Student: The target is a bacterial DUF86 domain-containing protein: MYYDKELARNSLQQIENAILKIEERASSFHSADDFLKTPFGMAMLDAICMQFIAIGESLKGLDKMTNNKLLPTHPEIPWKRIKGLRDIVAHHYFEIDIDVIWWILSHELQPLKKAITSMLSDLSE

The starting design is an antibody Fv: VH: QVQLVQSGAEVKKPGSSVKVSCKASGGDFSDGRMHWVRQAPGQGLEWIGRIRLVNGTTNYNQKFKGRATITADKSTSTAYMELSSLRSEDTAVYYCARPGPDHYTILDYWGQGTLVTVSS VL: QIQLTQSPSSLSASVGDRVTITCSASSSVFFLYWYQQKPGKAPKAWIYYAVNLASGVPSRFSGSGSGTDYTLTISSLQPEDFATYYCQQSGSTPYTFGGGTKVEIK

What is the site like?

Tutor: It is mostly helical, with acidic D33, E95, D97 and D99, basic K37, K80 and R81, and hydrophobic L36, L85, I88, I96, V100 and W103. Binder residues are marked VH or VL, and the rest are the target's. Numbering is sequential along each chain. All structures and binding effects here are computed predictions, not experimental results.

Student: VH R50 forms a salt bridge with D97, and VL G91 grazes I88, I96, D97 and V100. What does VH R50T + VL G91K do?

Tutor: It is expected to reduce affinity. The mutant cannot be placed reliably on the target. Losing the salt bridge or crowding in a lysine could each be responsible.

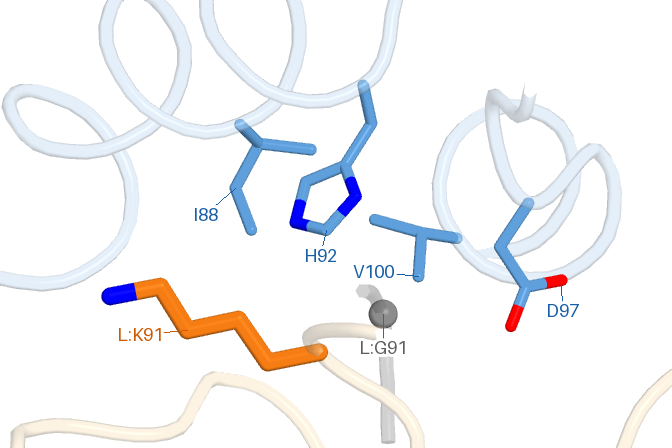
VL G91K near target I88, H92, D97 and V100, with the old side chain gray, the new orange and the target's residues blue. Dashes in these pictures mark polar contacts in a single prediction; the discussion ignores those that don't recur across predictions.

Student: VH V54 rests against D33. What about VH V54I?

Tutor: Predicted binding is unchanged. Isoleucine also rests on D33, and its extra carbon finds no new partner.

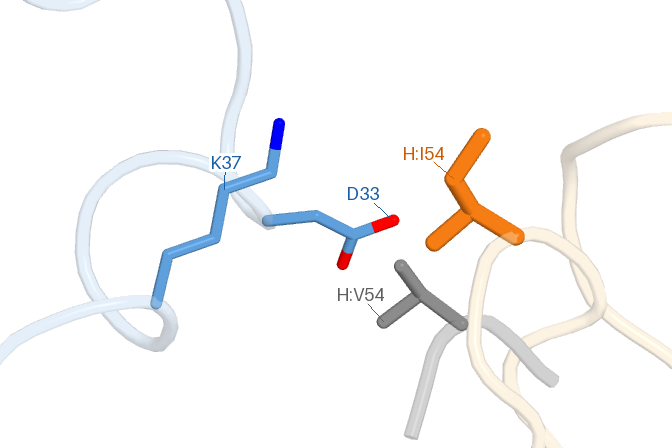
VH V54I beside target D33 and K37.

Student: And VL S90N, where serine has no consistent target contact?

Tutor: The substitution is computed to be neutral. Asparagine only brushes V100, probably too lightly to matter.

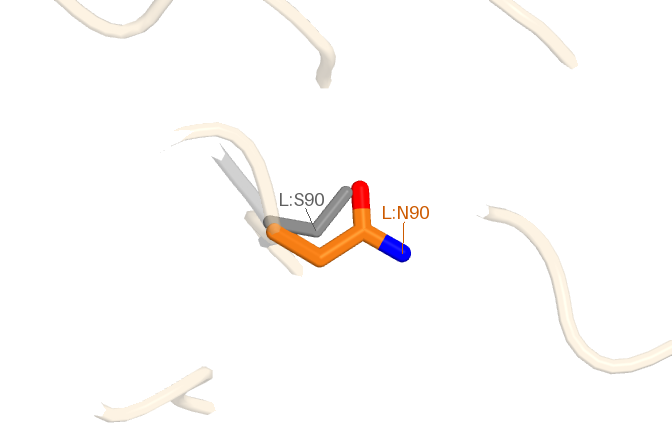
VL S90N, with no target residue close enough to show.

Student: VH Y104 lies against D99, W102 and W103 and hydrogen-bonds to W102. How does VH Y104H fare?

Tutor: Predicted affinity is about the same. Histidine keeps only the D99 contact, while VH T105 also meets D99 and VH D31 nears the like-charged D33. The tyrosine's tryptophan contacts seem dispensable or compensated.

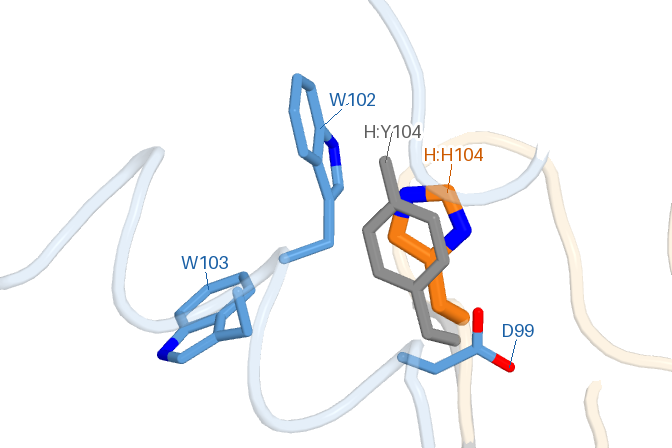
VH Y104H with target D99, W102 and W103.

Student: What if VH V54, against D33, takes the substitution V54F?

Tutor: Predicted binding is improved, and this becomes the best design so far. Phenylalanine keeps D33 and adds L36 and K37. The ring probably reaches nonpolar surface that valine and isoleucine are too short to cover.

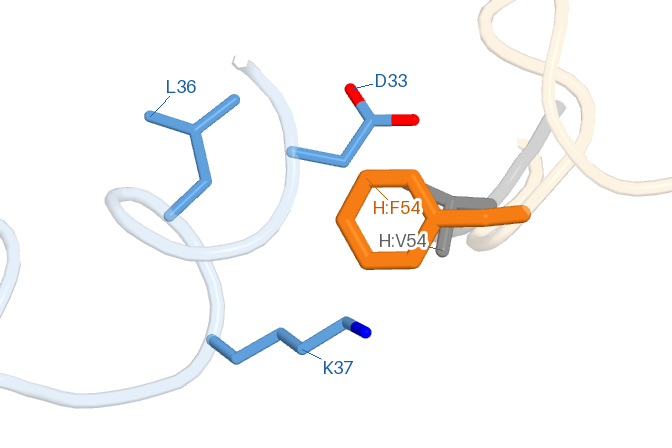
VH V54F with target D33, L36 and K37.

Student: VH R33 makes salt bridges with D33 and D99, and VL F31 contacts V100 and W103. What happens with VH R33Y + VL F31V?

Tutor: This mutant is a poorer predicted binder, with no dependable model of the complex. Removing a positive charge between aspartates is a plausible cause, but the small valine may also lose packing.

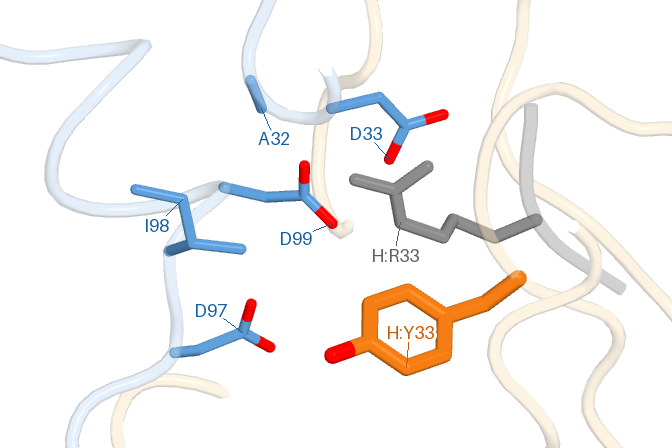
VH R33Y among target A32, D33, D97, I98 and D99.

Student: VL V29 just reaches I88. Does VL V29I matter?

Tutor: Predicted affinity hardly moves. Isoleucine meets I88 just as lightly, so the added bulk apparently buries little.

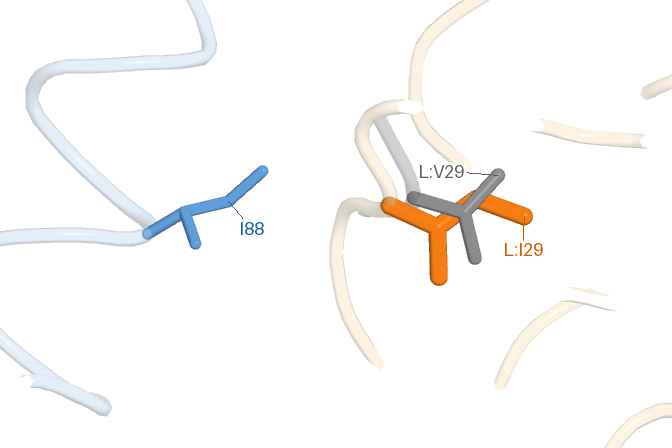
VL V29I near target I88.

Student: How about VH D102E, where aspartate skims W103?

Tutor: It leaves predicted binding unchanged. Glutamate holds no lasting contact, and VL S66 loses its contact with K80, suggesting that neither interaction contributes much.

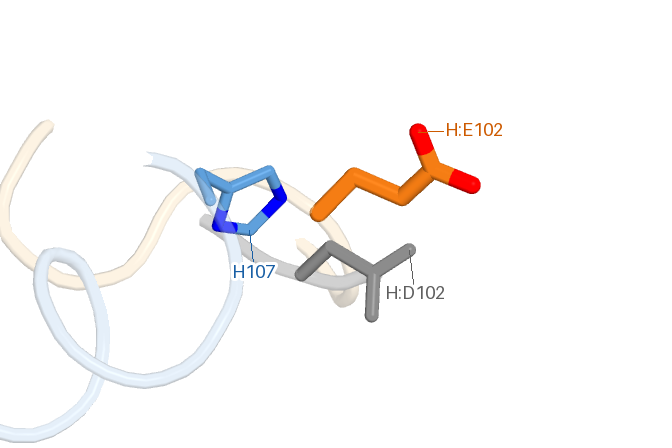
VH D102E near target H107.

Student: VL S92 makes only a glancing contact with E95. What does VL S92L do?

Tutor: It is expected to enhance affinity and is carried forward. Leucine settles against I88, H92, E95 and I96, and VH R52 picks up I98. The larger, nonpolar side chain likely covers a partly hydrophobic patch that serine leaves open.

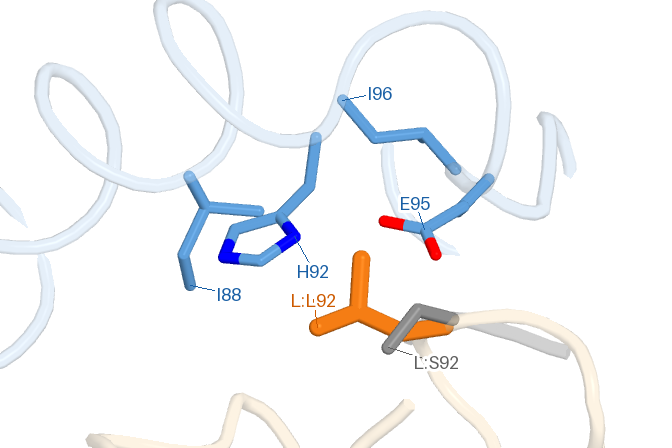
VL S92L with target I88, H92, E95 and I96.

Student: VH D31 sits near the similarly negative D33, and VL F30 contacts R81, L85, I88, V100 and I104. What about VH D31T + VL F30L?

Tutor: Predicted affinity is higher, so both join the best design so far. Threonine grazes D33, while leucine contacts R81, L85 and I88 and forms a backbone hydrogen bond to R81. Elsewhere, VL F31 gains R81, VH Y104 trades H107 for D99, and VH R52 loses I98. Relieved charge repulsion or a better-seated VL loop could explain the gain, but their shares cannot be separated.

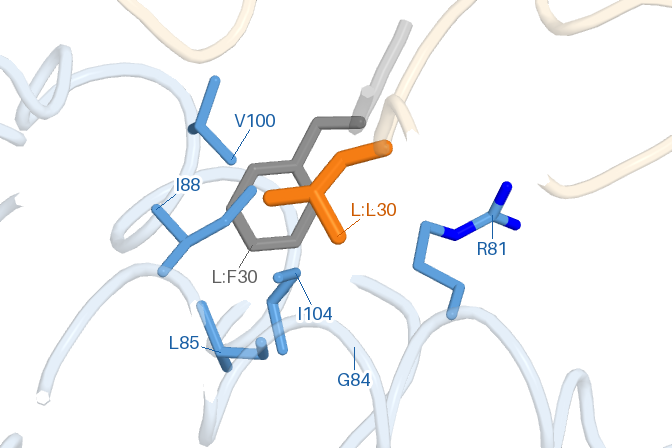
VL F30L with target R81, G84, L85, I88, V100 and I104.

Student: VH H103 has no stable contact, while VL T93 hydrogen-bonds to the backbone of E95 through both side chain and backbone. How does VH H103D + VL T93V compare?

Tutor: The pair is computed to be favorable and is kept. Aspartate lies against target W103, and valine retains the backbone bond while packing against D97. VH T105 gains V100, and VH R50 gains a salt bridge to D99, although VH R52 loses its bridges to D33, D97 and D99. The benefit may come from this wider rearrangement, and neither substitution can be credited alone.

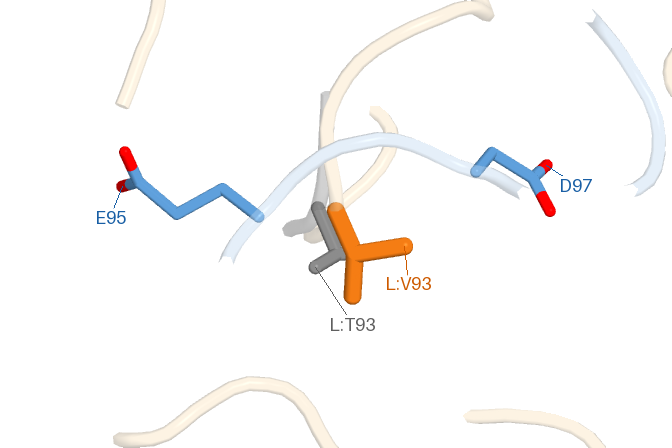
VL T93V beside target E95 and D97.

Student: VL S28 brushes I88. What does VL S28G change?

Tutor: No real change in affinity is expected. Glycine brushes I88 too, so the serine side chain seems to add little.

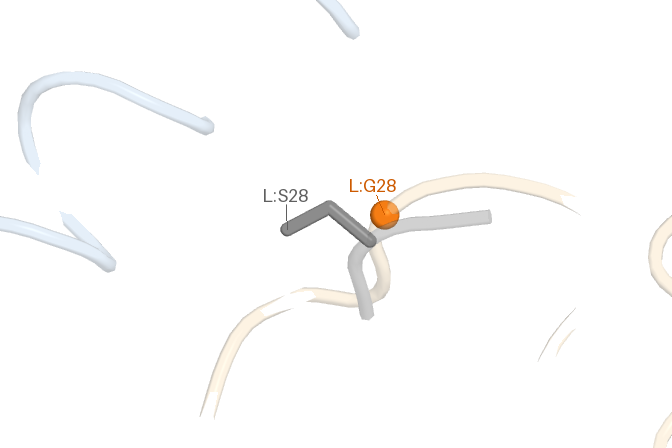
VL S28G, with no target residue close enough to show.

Student: VH F54 covers D33, L36 and K37. What happens on reverting it with VH F54V?

Tutor: Predicted binding is reduced, so phenylalanine stays. Valine reaches only D33, and VL L30 loses its backbone bond to R81. This supports the idea that reaching L36 and K37 matters.

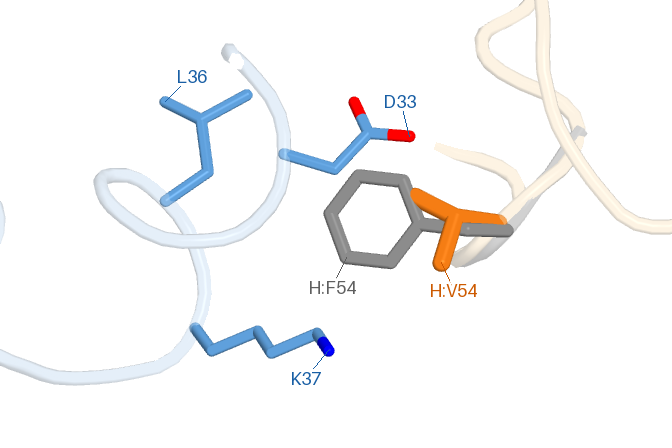
VH F54V with target D33, L36 and K37.

Student: VL F31 now touches R81, V100 and W103. What about VL F31L?

Tutor: The mutant is a better predicted binder and becomes the best design so far. Leucine keeps the same partners, and VH D103 gains a hydrogen bond to target W103. Leucine may fit this space better than a rigid ring, letting that bond form. Valine at this position appears only alongside VH R33Y, so its own effect is unknown.

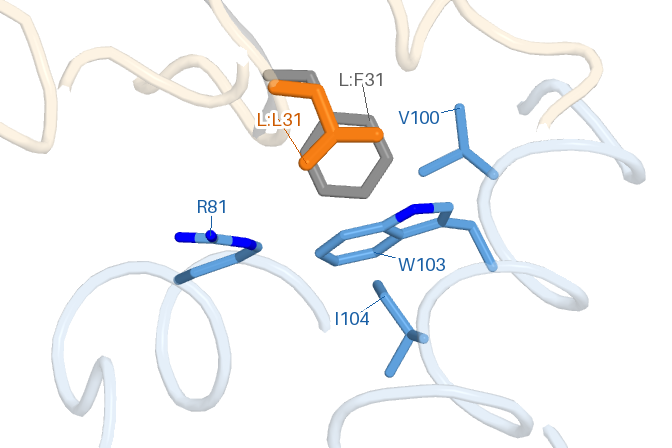
VL F31L with target R81, V100, W103 and I104.

Student: And VL S28Y, replacing the serine that grazes I88?

Tutor: Predicted binding is essentially unchanged, so serine stays. Tyrosine hydrogen-bonds to the backbones of K80 and R81 and lies against both and G84. These added contacts do not explain the flat result.

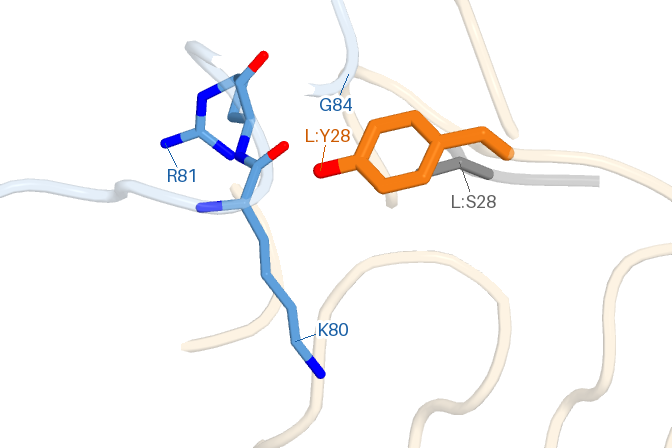
VL S28Y with target K80, R81 and G84.

Student: Which design is best overall?

Tutor: The one carrying VH D31T + V54F + H103D and VL F30L + F31L + S92L + T93V. It is a far better predicted binder than the start, with a confidently modelled interface: VH: QVQLVQSGAEVKKPGSSVKVSCKASGGDFSTGRMHWVRQAPGQGLEWIGRIRLFNGTTNYNQKFKGRATITADKSTSTAYMELSSLRSEDTAVYYCARPGPDDYTILDYWGQGTLVTVSS VL: QIQLTQSPSSLSASVGDRVTITCSASSSVLLLYWYQQKPGKAPKAWIYYAVNLASGVPSRFSGSGSGTDYTLTISSLQPEDFATYYCQQSGLVPYTFGGGTKVEIK

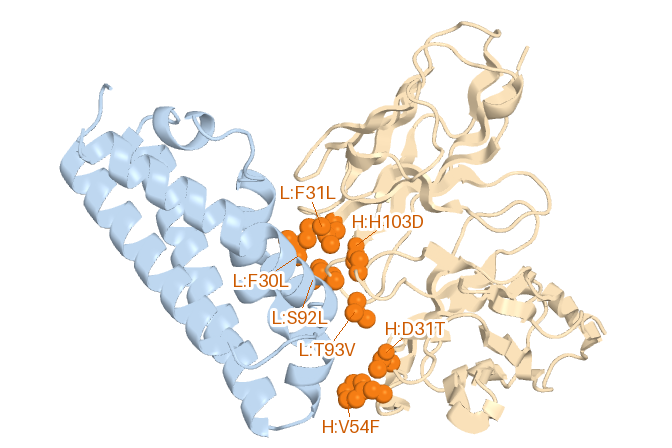
The final complex, with the target pale blue, the binder pale orange and side chains that differ from the start as orange spheres.

Student: What does this target want from a binder?

Tutor: The predictions favor positive charge facing its aspartates, with VH R33 pairing with D33 and D99, and VH R50 with D97 and D99. The target's stretch from E95 to D97 also takes hydrogen bonds from VL Y95 and the backbones of VL G91 and VL V93.

Around these, they favor hydrophobic side chains of suitable size. The clearest cases are a large ring at VH 54 reaching L36 and K37, leucine at VL 92 against H92 and I96, and leucine at VL 31 against V100 and W103. Neutral VH T31 with VL L30, and VH D103 with VL V93, are supported only as pairs.

They disfavor shrinking VH 54, losing VH R50 while putting lysine at VL 91, and losing VH R33 while putting valine at VL 31. The substitutions at VL 28, VL 29, VL 90, VH 102 and VH 104 bring no predicted gain, even where they add contacts.